Mutating a nanobody against the protease Prp

The target was the ribosomal processing cysteine protease Prp from Anaerococcus.

Target sequence: MINVDLLIKEGRTVGYEIRGHADFAEHGTDIVCSAVTILAYTCINTLDKYVTDVDFIDDGDILKLKTCENSKEVDVVFDYFETGIQTLLGNYSDYVKLNYKET

Starting nanobody, numbered sequentially along the chain: EVQLVESGGGLVQPGGSLRLSCAASGFTFRSKSMSWVRQAPGKGLEWIGRIMIVGFAKYNPSLESLVTISRDNSKNTLYLQMNSLRAEDTATYYCARVKSGSAYLSGIENMDVWGQGTTVTVSS

The two are predicted to dock like this:
């Protein structure tokens, strides 16, 4: 089970935390792990074009991303990421969970 | 203080290989895109490539077969691997930090911190 936490502050997405990718070696889970990973990586690489300060950690157990900047571009990038996870949930809800965490 | 310090330059024979290092300090290295740029004697700056925060590097198409950019976030170090070197690869090689919040562009316009450079001479 991959857990995707969207970090919410004052009604806006400000980051994510992703856990559980260590258990994805079983059949059918490699596709889901790869899809979540590419969504997460694309999110951070795209944000780097639009914000001056991002905090990103990949320690093997958790992927974390946070930014304090507010803009339309940031909102669109996080909306894309959220939509991508929701699209995965349409067919892979047994392997991915999306949560919202107030910060 | 933000610093980039390149090393590993020197004299190398044609056809040889060389790995340059760039030691970063004074900022959160893992959260920045990084770039390599070179300047041949008497020439302008030539962008080599950019490594993203995660995943991959993008290269100047004319240099793509020559170079590989990598990073080791645990050592705050950027690398440039160069293979099959030619006399025309003689240059000063610079490490640079990509300015965040810029529209994505290939090239040198979006660098906010530069190292002092390391010199590579390709000669018999």

Every structure and effect described here was predicted by computation, and none was measured.

The first mutant, S31V/S33N, replaced two serines in the nanobody's CDR1 loop. Ser31 had formed a hydrogen bond to the backbone of target Phe56, in a strand, and Ser33 to target Asp48, in a helix. The mutant ranked lower, so the starting design remained the parent sequence. No reliable binding pose emerged, and the loss could not be assigned to either mutation alone.

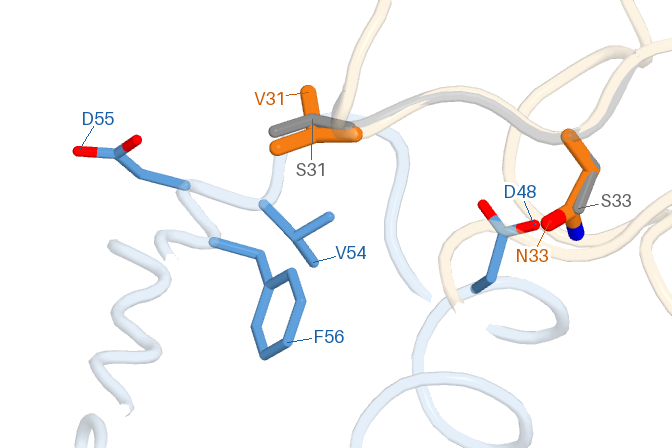
S31V/S33N is overlaid on the earlier pose near target Asp48 and Phe56, with old side chains gray, new ones orange and target residues blue. Each close-up shows one of several predicted models, with close polar atoms joined by dashes; the text counts only contacts that most of the models share.

G101M placed a methionine in CDR3, where the backbone of Gly101 had hydrogen-bonded to the backbones of target Asp48 and Val51. The mutation was predicted to weaken binding and was dropped. The complex could not be modelled with confidence. Glycine allows close backbone approaches and unusual angles, and a side chain may have interfered with either.

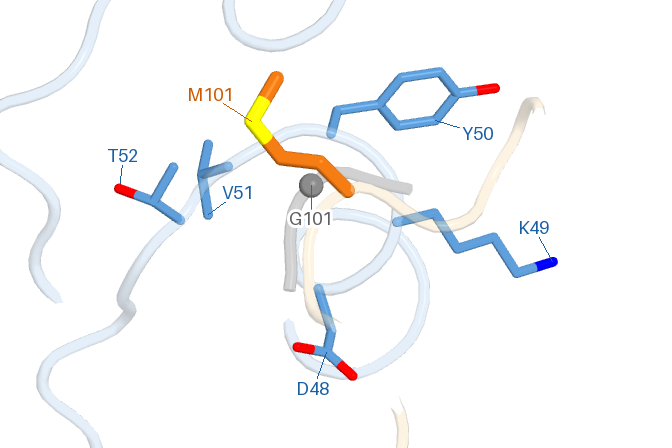
G101M is shown with target Asp48 through Thr52.

S100G removed the neighboring CDR3 side chain, which had hydrogen-bonded to target Asp48 and rested against target Thr52. This mutant was predicted to bind more tightly and became the parent sequence. Gly100 only grazed target Asp48, Val51 and Thr52, but nanobody Lys32 gained a salt bridge to target Asp53. The smaller, more flexible residue probably let the loops settle so that these charges could pair.

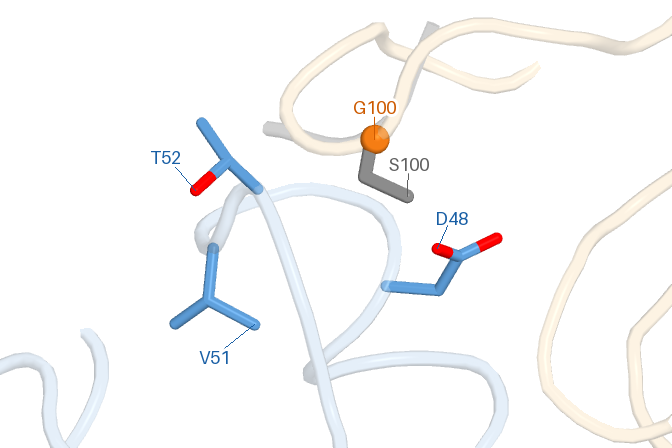
S100G is shown with target Asp48, Val51 and Thr52.

G55I/F56L/A103P altered two loops of the nanobody. In CDR2, Gly55 had made no lasting contact and Phe56 had brushed target Asn45, while Ala103 in CDR3 had lightly touched target Lys49. The combination ranked higher, and all three mutations were carried forward. Ile55 now lay against target Tyr41, whereas Leu56 and Pro103 kept the marginal contacts of their predecessors. Hydrophobic packing on the tyrosine ring was a plausible source of the gain, although proline might also have helped by stiffening CDR3.

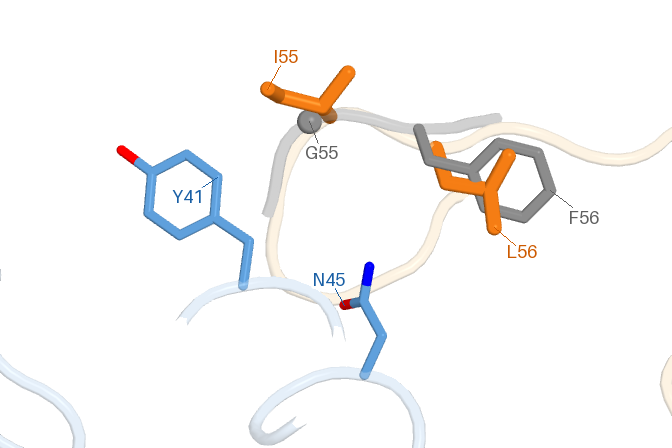
G55I/F56L/A103P is shown with target Tyr41 and Asn45.

G101W put tryptophan in place of the CDR3 glycine that bonded to the backbones of target Asp48 and Val51. It was expected to reduce affinity greatly, and the glycine was retained. The prediction gave no dependable pose. Tryptophan had fared even worse than methionine, which suggested that there was little room for bulk where this loop met the end of the target helix.

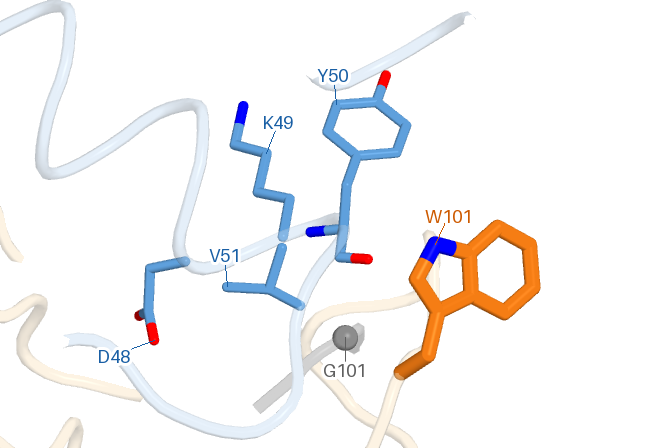
G101W is shown with target Asp48 through Val51.

G100S returned serine to the CDR3 position where glycine made only glancing contact with target Asp48, Val51 and Thr52. The reversion ranked worse and was discarded. Ser100 recovered its hydrogen bond to target Asp48 and its packing against target Thr52, but the salt bridge from nanobody Lys32 to target Asp53 disappeared. The arrangement that allowed the salt bridge was apparently worth more than the serine's own contacts.

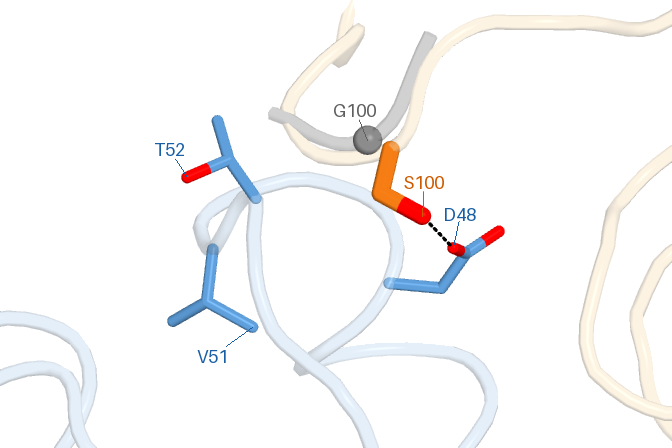
G100S is shown with target Asp48, Val51 and Thr52.

In R30W, tryptophan replaced a CDR1 arginine that had hydrogen-bonded to the backbone of target Phe56. Predicted binding was essentially unchanged, and the parent sequence stood. Trp30 also bonded to that backbone, and nanobody Ile53 picked up a contact with target Val54. The positive charge of the arginine therefore seemed dispensable.

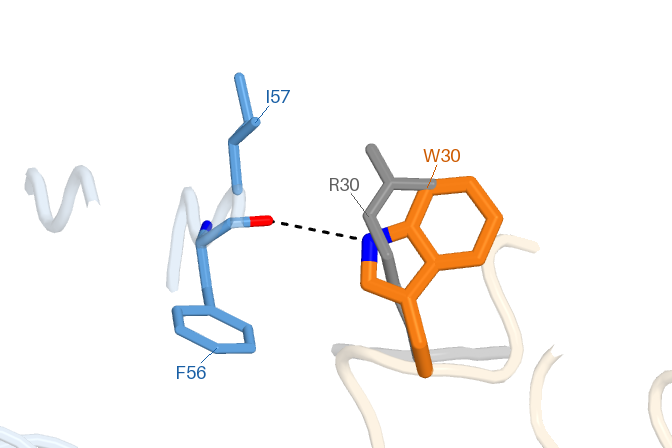
R30W is shown with target Phe56 and Ile57.

R30S/S31N changed the same arginine, with its bond to the target Phe56 backbone, together with nanobody Ser31, which by now only skimmed target Val54 and Phe56. The pair was expected to enhance affinity and entered the parent sequence. Ser30 scarcely reached target Phe56, but Asn31 formed a hydrogen bond to the backbone of target Val54. The longer amide side chain may have been better placed to meet the target backbone, though neither mutation was tested alone.

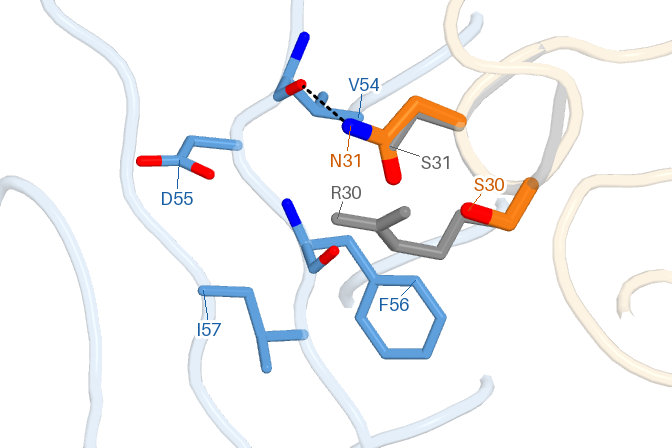
R30S/S31N is shown with target Val54 through Ile57.

G100H introduced histidine into CDR3 where glycine lightly touched target Asp48, Val51 and Thr52. The mutant was predicted to bind more weakly and was set aside. His100 hydrogen-bonded to target Asp48 and packed against target Thr52 and Val54. Elsewhere in the nanobody, Asn31 gained a bond to the target Phe56 backbone and Pro103 settled against target Lys49. However, nanobody Lys32 lost both its salt bridge to target Asp53 and a hydrogen bond to the target Thr52 backbone. As with serine, a side chain here seemed to cost more through Lys32 than its new contacts repaid.

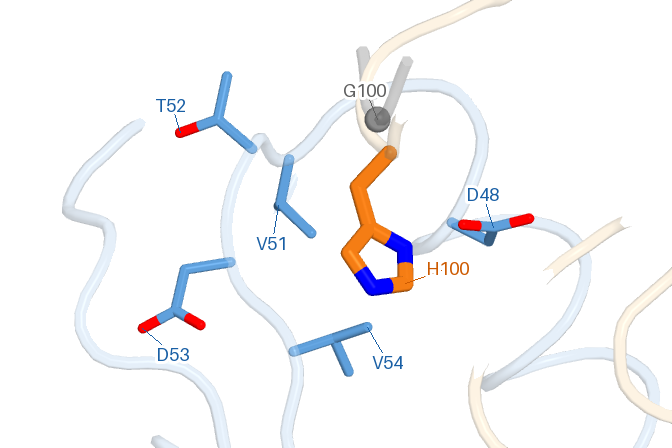
G100H is shown with target Asp48 and Val51 through Val54.

N31L/S33I made two polar CDR1 residues hydrophobic. Asn31 had hydrogen-bonded to the backbone of target Val54, and Ser33 to target Asp48. This mutant ranked far lower and was not kept. Its placement on the target was uncertain, but neither new side chain can form hydrogen bonds, so polar groups on the target may have been left without partners.

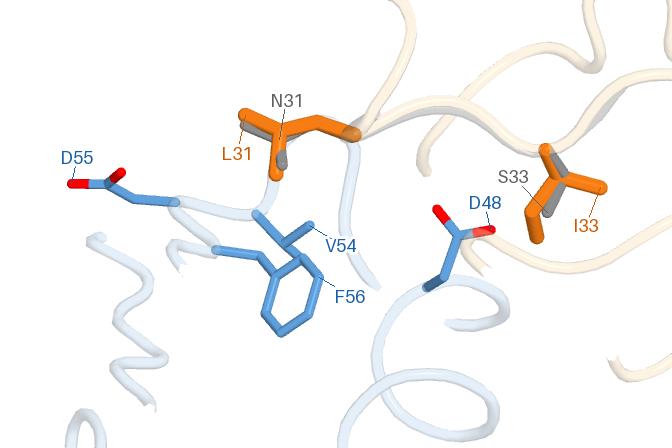
N31L/S33I is overlaid on the earlier pose near target Asp48 and Val54 through Phe56.

L105D exchanged leucine for aspartate at a CDR3 position that had no persistent contact with the target. The mutation was predicted to strengthen binding and was adopted. Asp105 made no persistent contact either. The only new feature was that nanobody Lys58 lay near target Lys49, a pairing of like charges that would ordinarily be unfavorable. The contacts did not explain the gain.

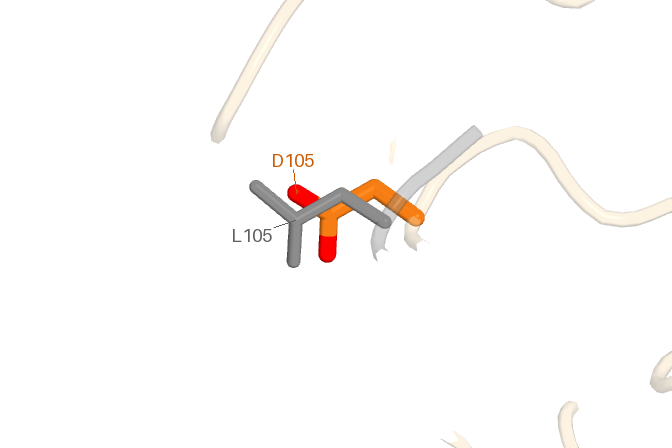
L105D is shown with no target residue close enough to draw.

N31S/I53E/V54S spanned CDR1 and CDR2. Asn31 by then bonded to the backbones of target Val54 and Phe56 and leaned on the latter residue. Nanobody Ile53 packed against target Ile44, Asp48 and Phe56, and nanobody Val54 against target Tyr41, Ile44 and Phe56, while the backbones of both bonded to target Asn45. The mutant was predicted to bind much more weakly and was rejected. No trustworthy pose was obtained. Polar side chains probably suited this largely hydrophobic patch poorly, and target Asp48 may have repelled Glu53, but the three effects could not be separated.

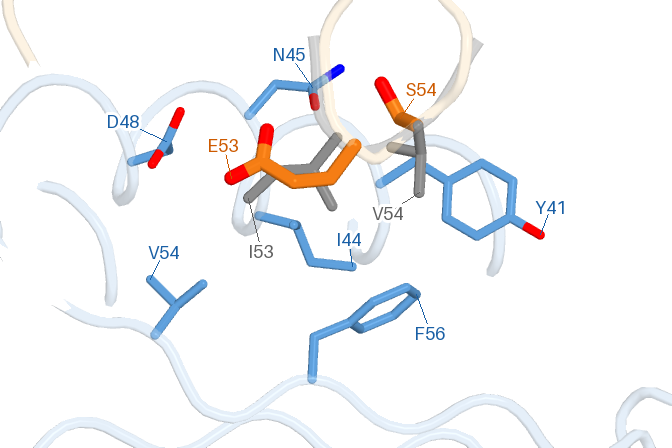
I53E and V54S are overlaid on the earlier pose near target Tyr41, Ile44, Asn45, Asp48 and Phe56.

E109D shortened an acidic CDR3 side chain that had no stable contact with the target. The ranking hardly moved, and Glu109 stayed. Asp109 likewise found no partner on the target, so a similar result was reasonable for a residue of the same charge.

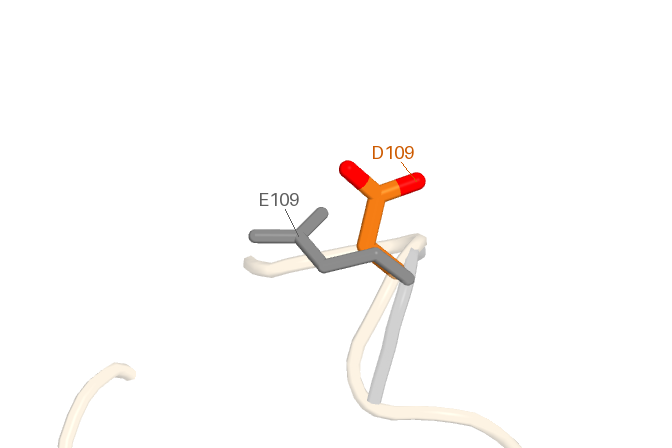
E109D is shown with no target residue near enough to include.

Y104D/G107D/N110G changed three CDR3 residues, none of which consistently touched the target in the parent sequence, although Tyr104 had lain against target Lys49 in the starting design. Affinity was expected to stay about the same, and the mutations were not carried forward. The new residues also made no regular contact, suggesting that this part of the loop tolerated variation.

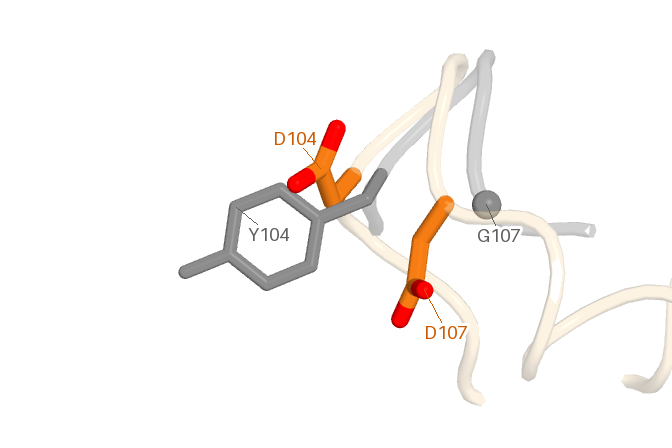
Y104D and G107D are shown with no target residue within drawing range.

K99R swapped one basic residue for another in CDR3, where Lys99 had no sustained contact with the target. The mutant ranked level with the parent sequence, which was retained. Arg99 did not engage the target either. Nanobody Pro103 came to rest against target Lys49, but this contact appeared to add little.

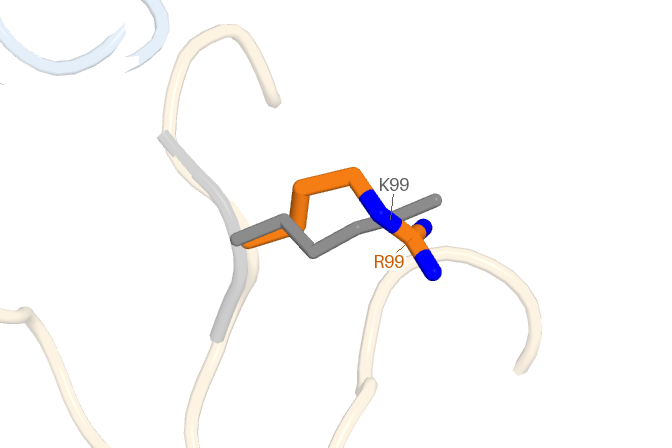
K99R is shown with no target residue close enough to appear.

I55G/S102T/G107D combined one CDR2 mutation with two in CDR3. Ile55 had packed against target Tyr41, Ser102 had shared a backbone hydrogen bond with target Lys49, and Gly107 had made no lasting contact. Together the mutations were predicted to weaken binding, and they were dropped. Gly55 no longer held target Tyr41, Thr102 merely brushed target Asp48 and Lys49, and Asp107 found no stable partner. G107D had already appeared in a neutral mutant, so the lost packing or the lost backbone bond was the likelier cause.

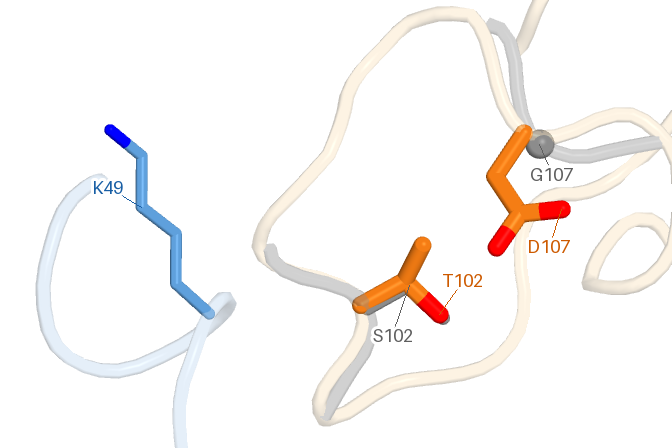
S102T and G107D are shown with target Lys49.

The best design overall carried R30S/S31N/G55I/F56L/S100G/A103P/L105D. It ranked far higher than the starting nanobody, and its interface was predicted with confidence.

Final sequence: EVQLVESGGGLVQPGGSLRLSCAASGFTFSNKSMSWVRQAPGKGLEWIGRIMIVILAKYNPSLESLVTISRDNSKNTLYLQMNSLRAEDTATYYCARVKGGSPYDSGIENMDVWGQGTTVTVSS

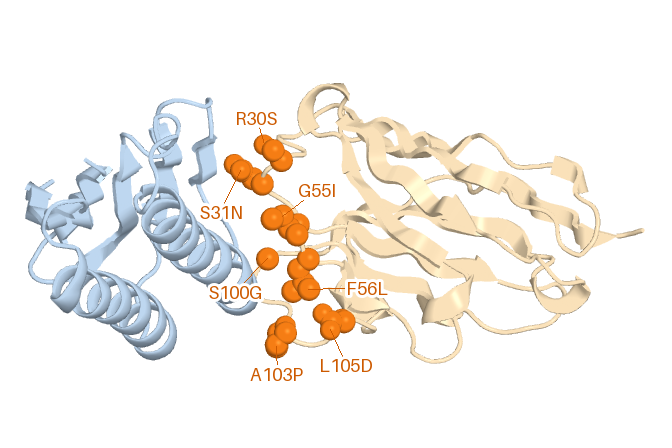
The final complex is shown with the target pale blue, the nanobody pale orange and the side chains that differ from the start as orange spheres.

Against Prp, the predictions favored a binder with hydrophobic side chains in CDR2 and polar ones in CDR1. Nanobody Ile53, Val54 and Ile55 covered the patch formed by target Tyr41, Ile44 and Phe56, while nanobody Met52 lay against target Asn45 and Lys49. Among the nanobody's polar residues, Asn31 bonded to the target backbone at Val54 and Phe56, Lys32 paired with target Asp53, and Ser33 and Arg50 engaged target Asp48. In CDR3, glycine was preferred at positions 100 and 101, and the backbones of Gly101 and Ser102 bonded to the end of the target helix. Aspartate was favored over leucine at nanobody position 105, for reasons that remained unclear.

The predictions argued against adding side chains at nanobody positions 100 and 101, even when, as at 100, they made new contacts. Less directly, the combined mutants argued against hydrophobic residues at nanobody positions 31 and 33, and against polar or acidic residues at 53 and 54.